# Nanobody mutations against a YD repeat-containing protein

The target, a YD repeat-containing protein from Pseudomonadota: MTTSHTADATDQPAGGQRFFVSYSGVRLPFRLVTELTPAEIHNRNTFFRADYDAAGRLLGFEKVVYGEVAMSHRYRYYPCGALQQADITNHADEETTVLEFPQPVAG

The starting nanobody: QLQLVESGGGLVQAGGSMRLSCAASRNVEYLFVGWHRQAPGKQRELVAKIAREDIKYADSVKGRFTISRDNTKNTVYLQMNSLKVEDTAVYYCAARGLIEPEAYWGQGTQVTVSS

The predicted pose of the binder on its target:
């Protein structure tokens, strides 16, 4: 008996991992742009592999260059949705820099 | 593309002070910026680095050197006090963005400390 998934290949993966061509923004968190299908990843030198929570908020991403993770970001957010912390890892030397952001004042 | 230009190097007597500047072609607030040095025949070594609130120093310069950033001038400084002959080296500014693993390097500026 062939076991079928409860979802086909076009459904979003569990855990919300998605792939993109590039990013947008000069301030954190970046927004990833131009989503890739699995077929479109083939033979790309550079792409972004990203994790989203169930609400569609970016939890972090990896910049992949020639099959290896070059840089990664991990984001934490305040309950209000504003960025609280970004962990930025340079995988060439495995150094992580933690950037912290103050909670916005209401109004 | 990021360009870095160091300045401020030169000859100074031991015990003296000197300030190096690293002018960037764009805003430095969200850059990871470091000062490195290389004495003849030695490997390049980190001296100091700054990323927003995170500052680190090599043990050999702690208490004598201060790294700082002026975002309005897109410039990072290295204030060097109580200079010693062993601080003689070419000093390089290096910077890296939030998404780039490789650093951009300046041309270097010579610091020579005479006894």
């Amino acid at each position: 008996m062939t076991t079928s998934h409860t979802a086909d290949a076009t459904d979003q993966p569990a855990g919300g991992q998605r792939f993109f061509v590039s990013y947008s923004g000069v301030r954190l968190p970046f927004r990833l742009v131009t989503e890739l299908t699995p077929a479109e990843i083939h033979n790309r030198n550079t792409f972004f592999r990203a994790d989203y929570d169930a609400a569609g908020r970016l939890l972090g991403f990896e910049k992949v260059v020639y099959g290896e993770v070059a840089m990664s970001h991990r984001y934490r957010y305040y309950p209000c949705g504003a960025l609280q912390q970004a962990d930025i890892t340079n995988h060439a030397d495995e150094e992580t820099t933690v950037l912290e952001f103050p909670q916005p004042v209401a109004g | 593309q990021l360009q870095l230009v160091e300045s401020g190097g030169g000859l100074v007597q031991a015990g003296g002070s000197m300030r190096l500047s690293c002018a960037a072609s764009r805003n430095v607030e969200y850059l990871f910026v470091g000062w490195h040095r290389q004495a003849p025949g030695k490997q390049r070594e980190l001296v100091a680095k700054i990323a927003r609130e995170d500052i680190k120093y090599a043990d050999s310069v702690k208490g004598r050197f201060t790294i700082s950033r002026d975002n309005t001038k897109n410039t990072v400084y290295l204030q060097m006090n109580s200079l010693k002959v062993e601080d003689t080296a070419v000093y390089y500014c290096a910077a890296r963005g939030l998404i780039e693993p490789e650093a951009y390097w300046g041309q270097g500026t010579q610091v020579t400390v005479s006894s």

The site lies mostly on the target's strands, which present nonpolar and aromatic residues such as Y23, F48, F61, M71, I88, L99 and F101, along with the charged K63 and E95. A target loop adds V26, R27, L28 and F30.

All structures and binding outcomes here come from computation, and none has been measured. Numbering is sequential along each chain and follows no antibody scheme. Mutations are always in the binder, and each candidate is compared with the template, the best design so far.

## I99→V + E100→D

In CDR3, binder I99 rests against target Y23, F48, F61 and K63, with a backbone hydrogen bond to K63. Binder E100 forms a salt bridge with the same lysine. What does shortening both side chains do?

Prediction: The candidate ranks higher and becomes the template. V99 trades packing against target K63 for target F30, the hydrogen bond and salt bridge persist, and binder E29 pairs with target R27. The shorter residues may seat the loop better, though this comparison cannot divide the credit.

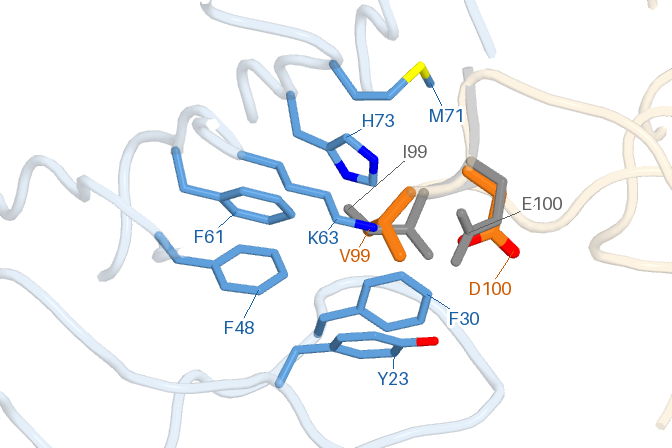
I99→V + E100→D near target Y23, F30, F48, F61 and K63, with old side chains gray, new ones orange and target residues blue. Each close-up shows one of several predicted models, with close polar atoms joined by dashes; the discussion ignores those that don't recur across predictions.

## D100→T

Binder D100 pairs with target K63. How does a neutral threonine fare in its place?

Prediction: The modelled interaction gets much weaker, so the template stays. T100 only grazes target M71, and the lost charge pair is the likely cause.

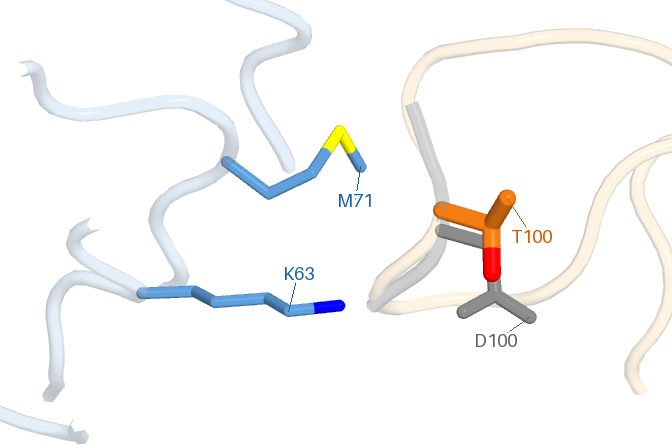
D100→T beside target K63 and M71.

## K49→R + D100→T

Binder K49, in CDR2, forms a salt bridge with target E95, as D100 does with target K63. What if arginine at 49 accompanies threonine at 100?

Prediction: This candidate ranks far lower and is set aside. No reliable binding pose emerges. D100→T is already costly alone, so the effect of arginine remains unknown.

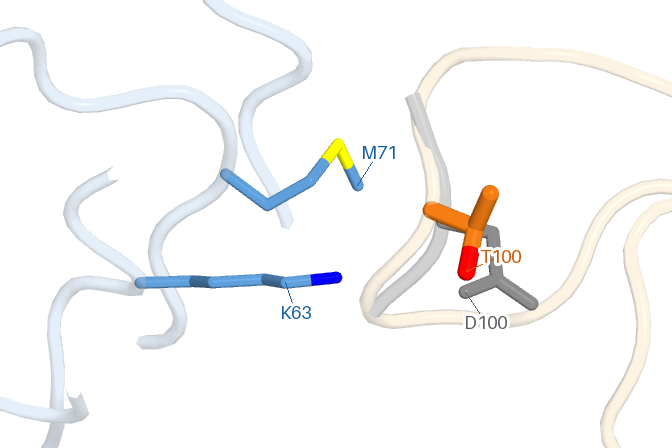
The D100→T mutation with target K63 and M71.

## F32→Y + L98→D

Binder F32, in CDR1, contacts target I88 and T97. Binder L98, in CDR3, nestles against target L28, F30 and I88 and makes a backbone hydrogen bond to target H73. What follows from adding a hydroxyl at 32 and a charge at 98?

Prediction: The pair is computed to be strongly unfavorable and is dropped. The binder cannot be placed with confidence. A carboxylate among nonpolar residues is the likelier problem, but the tyrosine may contribute.

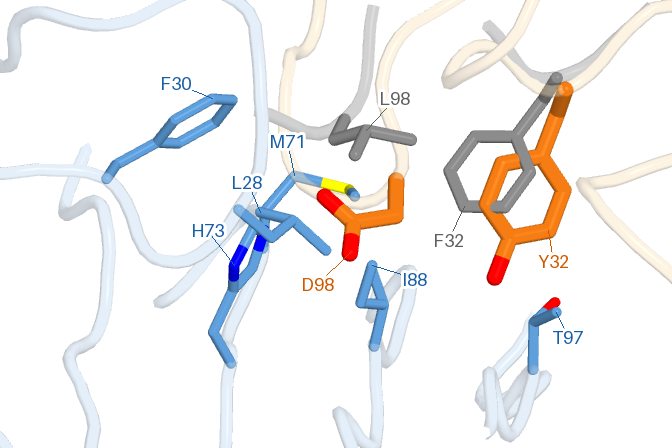
F32→Y + L98→D laid onto the template's pose, near target L28, F30, I88 and T97.

## R52→Y

In the template, binder R52 of CDR2 leans on target F101. How does tyrosine compare?

Prediction: The mutation is predicted to strengthen binding and joins the template. Y52 contacts both target L99 and F101, and its ring probably suits this nonpolar patch better than a flexible, charged chain.

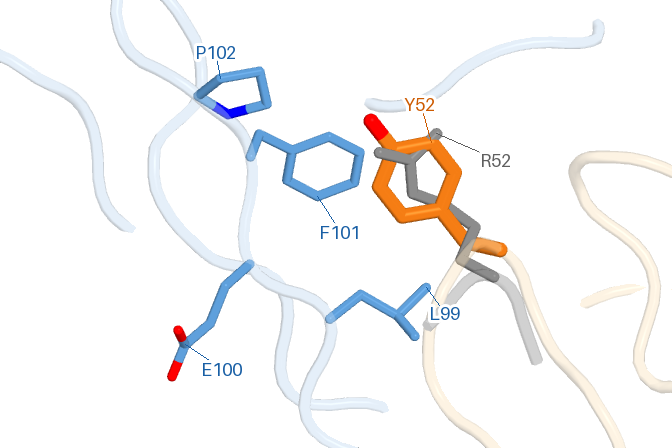
R52→Y beside target L99, E100, F101 and P102.

## Y52→I + R96→D

Binder Y52 covers target L99 and F101, while R96 in CDR3 brushes target M71 and N90. What happens with isoleucine at 52 and the opposite charge at 96?

Prediction: Together they are expected to hurt badly, and neither is kept. The pose is too uncertain for contacts to show whether the lost ring, the reversed charge or both are responsible.

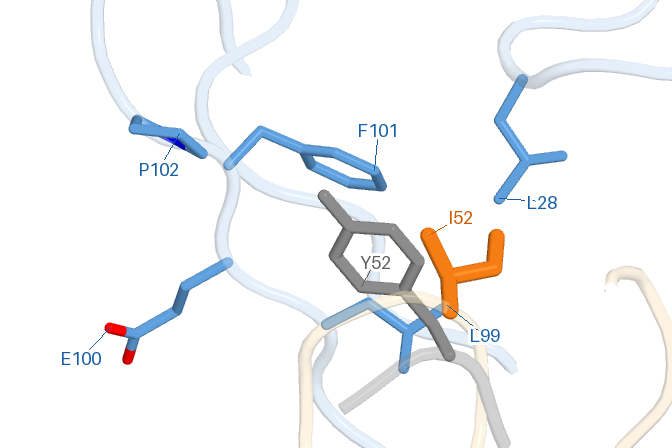
Y52→I near target L28, L99 and F101.

## A51→V + P101→V

Binder A51, in CDR2, just reaches target L99. Binder P101, in CDR3, lies against target M71 and has a backbone hydrogen bond to target N90. What does valine at both positions do?

Prediction: The modelled interaction gets stronger, making this the template. V51 packs against target L99, and V101 against target A70 and M71. The extra nonpolar contact seems to outweigh the loss of the hydrogen bond, although neither valine is tested alone.

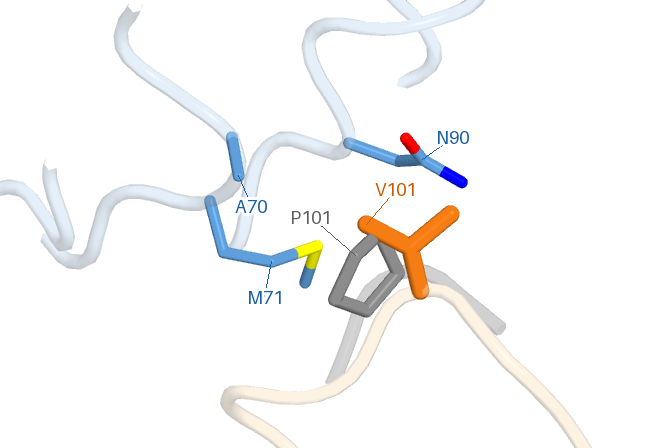
P101→V with target A70, M71 and N90.

## K49→Q

Binder K49 pairs with target E95. What is the effect of uncharged glutamine?

Prediction: The ranking is about the same, and the template keeps lysine. Q49 has no consistent target contact, but binder K56 takes over the salt bridge, which may compensate.

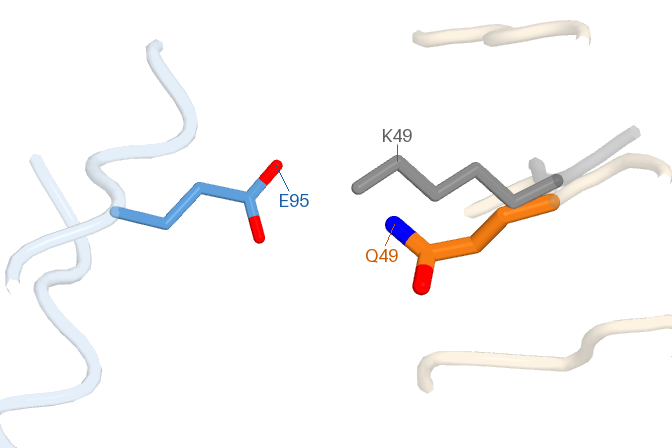
K49→Q beside target E95.

## L98→N

Binder L98 sits against target L28, F30 and I88. How does asparagine, similar in size but polar, perform?

Prediction: It ranks far lower, so leucine stays. N98 keeps the backbone bond to target H73 and touches target F30, H73 and I88, but loses target L28. Shielding an amide from water in this nonpolar spot is probably costly.

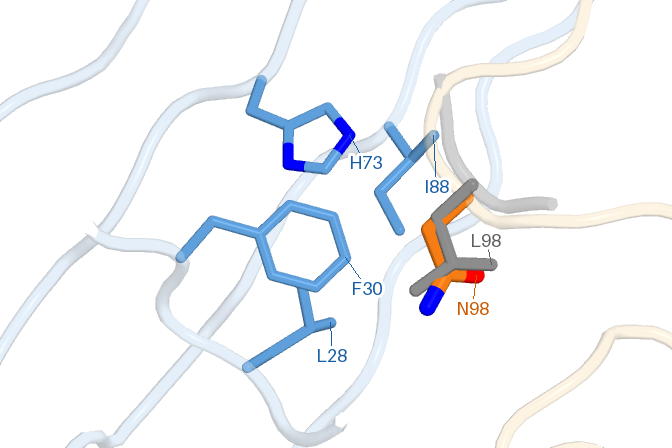
L98→N among target L28, F30, H73 and I88.

## V99→I

Binder V99 contacts target Y23, F30, F48 and F61, and its backbone bonds to target K63. What does one more carbon do?

Prediction: Isoleucine is predicted to weaken binding and is not retained. It gains packing against target K63 and M71 but loses target F48 and the backbone bond, while binder E29 parts from target R27. The aromatic cluster appears to accommodate valine better.

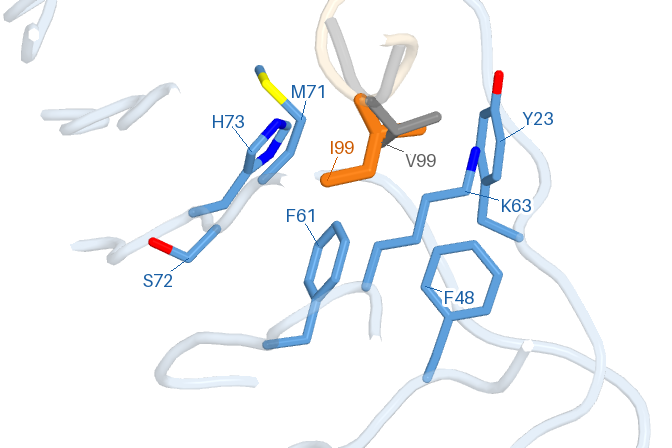
V99→I near target Y23, F48, F61, K63 and M71.

## V51→L + V99→G

Binder V51 touches target L99, and binder V99 occupies the target's aromatic cluster. What if the first grows and the second loses its side chain?

Prediction: The combination is computed to be highly unfavorable, and both valines stay. L51 still meets target L99, but G99 merely skims target Y23, F30, K63 and M71. Binder Y30 trades target L28 and F101 for V26, and binder E29 loses its salt bridge. An unfilled cluster and a looser loop are plausible causes, with leucine's share unresolved.

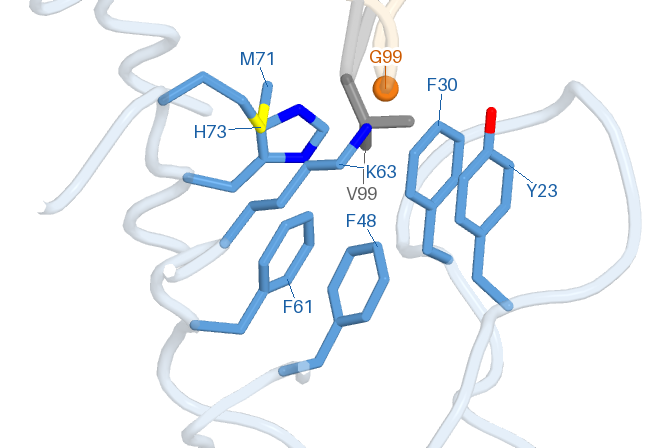
V99→G among target Y23, F30, F48 and F61.

## Y52→V + D54→Y

Binder Y52 lies on target L99 and F101, and its CDR2 neighbor D54 on target T97. What comes of moving the ring from 52 to 54?

Prediction: The modelled interaction is essentially unchanged, as is the template. V52 makes only faint contacts, while Y54 packs against target T97 and L99 and binder K56 pairs with target E95. Gains and losses may cancel.

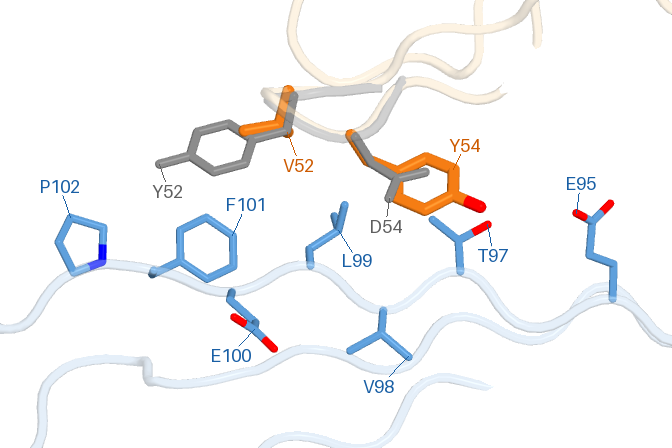
Y52→V + D54→Y along target E95, T97, L99 and F101.

## Y30→N + Y52→R

Binder Y30, in CDR1, touches target R27, L28 and F101, and binder Y52 touches target L99 and F101. How do asparagine and arginine compare with these rings?

Prediction: The candidate ranks lower and is dropped. N30 only brushes target V26 and R27, while R52 keeps both partners. Binder V99 gains target H73, but binder E29 loses its salt bridge. Both mutations may contribute, since contact thins at 30 and arginine has already ranked below tyrosine at 52.

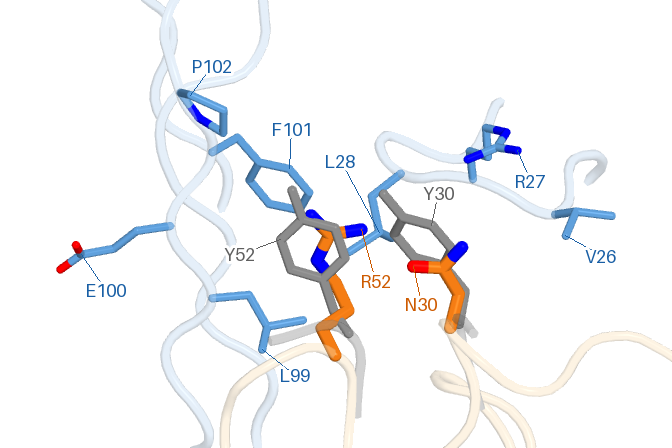
Y30→N + Y52→R near target V26, R27, L28, L99 and F101.

## R96→L + L98→D

Binder R96 lightly contacts target M71 and N90, and binder L98 lies against target L28, F30 and I88. What results from making 96 nonpolar and 98 acidic?

Prediction: Binding is predicted to weaken sharply, leaving the template in place. As in the other candidate with D98, no dependable pose is found. That points to the aspartate without isolating it.

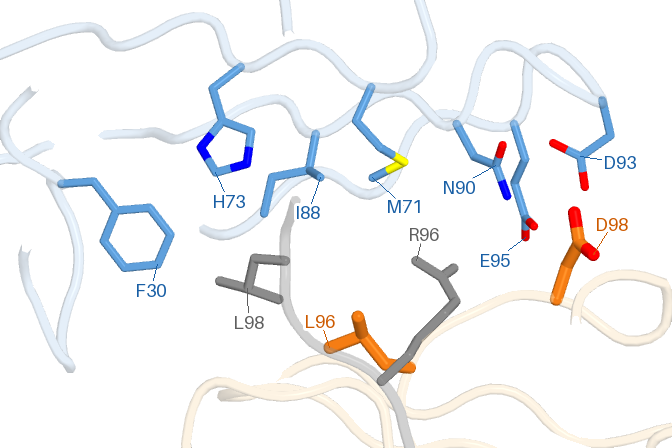
R96→L + L98→D laid onto the template's pose, near target F30, M71, I88 and N90.

## Y30→W + V51→M

Binder Y30 spans target R27, L28 and F101, and binder V51 meets target L99. What does enlarging both do?

Prediction: This pair ranks far lower and is discarded. Both residues keep their partners, W30 adds target V26, and binder E29 loses its bridge to target R27. Crowding is possible, but the contacts do not explain so large a drop.

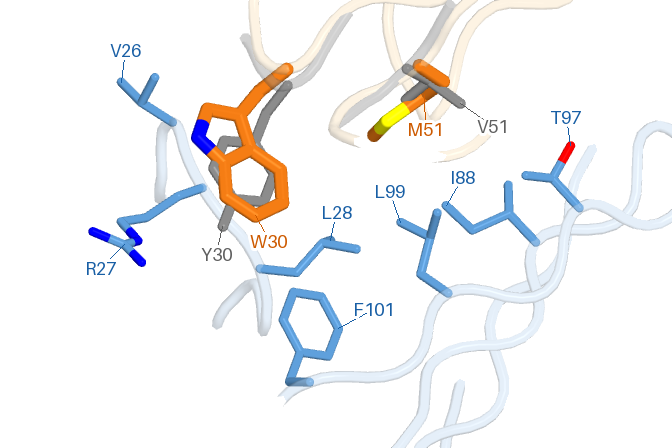
Y30→W + V51→M with target V26, R27, L28, L99 and F101.

## F32→T + Y52→M

Binder F32 rests on target I88 and T97, and binder Y52 on target L99 and F101. How do threonine and methionine fare?

Prediction: They are expected to hurt greatly, so both rings stay. M52 retains its partners, whereas T32 has no lasting target contact. Threonine is probably too short to replace the phenyl ring, though methionine may also carry a cost.

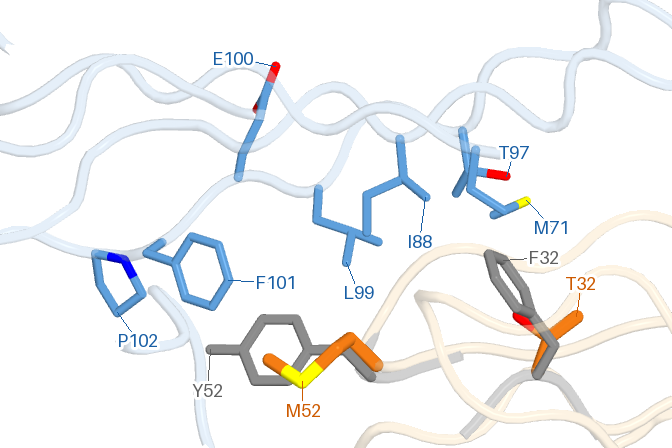
F32→T + Y52→M near target I88, T97, L99 and F101.

## D54→S

Binder D54 contacts target T97. What happens with a smaller, neutral serine?

Prediction: The candidate ranks about level with the template, which is kept. S54 grazes target T97 and L99. Binder K56 gains a bridge to target E95 as binder E29 loses its own to target R27. Position 54 seems tolerant.

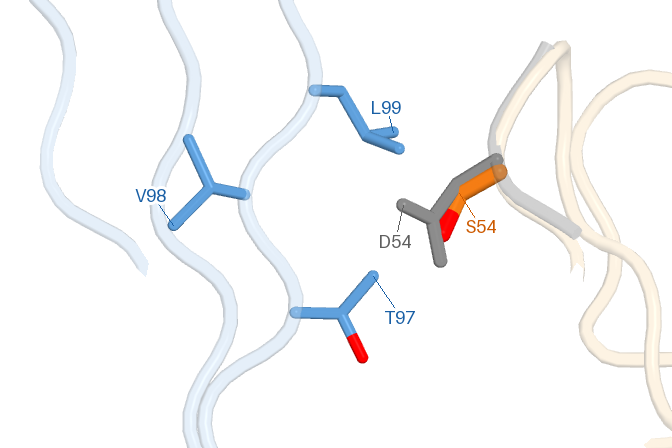
D54→S beside target T97, V98 and L99.

## Y30→N + L98→I

Binder Y30 contacts target R27, L28 and F101, and binder L98 contacts target L28, F30 and I88. What does asparagine at 30 do alongside leucine's isomer at 98?

Prediction: The modelled interaction gets far weaker, and the template stands. N30 touches only target V26. I98 keeps its backbone bond but packs against target H73 instead of I88. Binder E29 gains target V26, and binder Y52 leaves target F101 for V26 and R27. Binder D54 loses target T97, and binder V99 loses target F48. This suggests a shifted pose, which either mutation could cause.

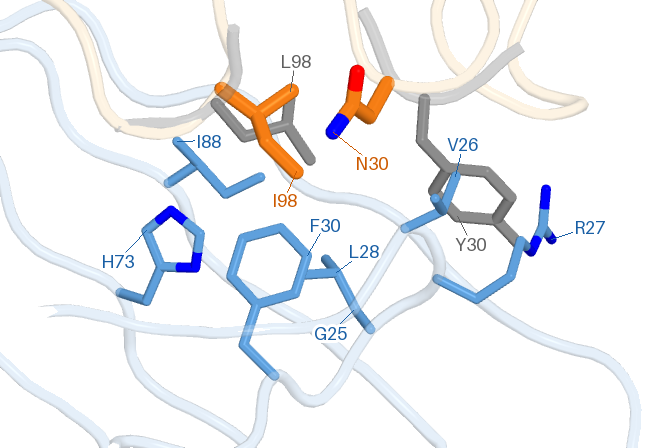
Y30→N + L98→I near target V26, R27, L28, F30, H73 and I88.

## What this target wants from a binder

The best design carries A51→V + R52→Y + I99→V + E100→D + P101→V. It ranks far higher than the start, and its interface is predicted with confidence.

Its sequence: QLQLVESGGGLVQAGGSMRLSCAASRNVEYLFVGWHRQAPGKQRELVAKIVYEDIKYADSVKGRFTISRDNTKNTVYLQMNSLKVEDTAVYYCAARGLVDVEAYWGQGTQVTVSS

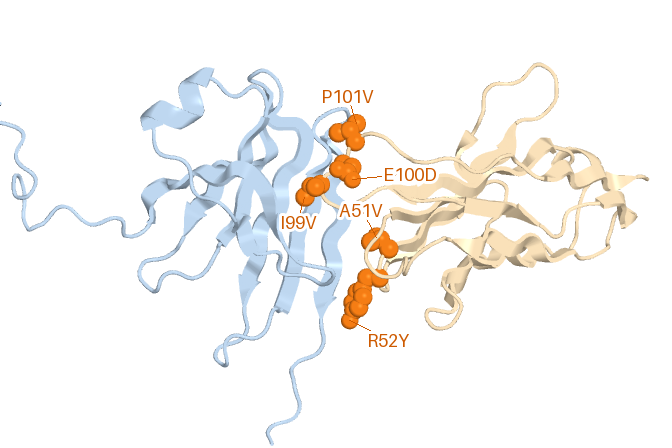
The whole final complex, with the target pale blue, the binder pale orange and side chains that differ from the start as orange spheres.

The predictions favor a CDR3 with closely fitted nonpolar residues next to an acid. That means leucine at 98 against target L28, F30 and I88, valine at 99 among target Y23, F30, F48 and F61, and aspartate at 100 paired with target K63. Backbone hydrogen bonds to target H73 and K63 accompany this packing.

Around that core, they favor binder Y30 on the target loop, F32 on target I88 and T97, and Y52 on target L99 and F101. Valines at binder 51 and 101 are favored as a pair, and the evidence for 30 and 32 also comes only from paired mutations. Binder positions 49 and 54 look more forgiving, accepting glutamine and serine respectively.

The changes expected to hurt are a polar residue at binder 98, loss of the acid at 100, and isoleucine in place of valine at 99. Paired mutations also argue against glycine at 99, small polar residues at 30 or 32, and enlarging 30 and 51 together.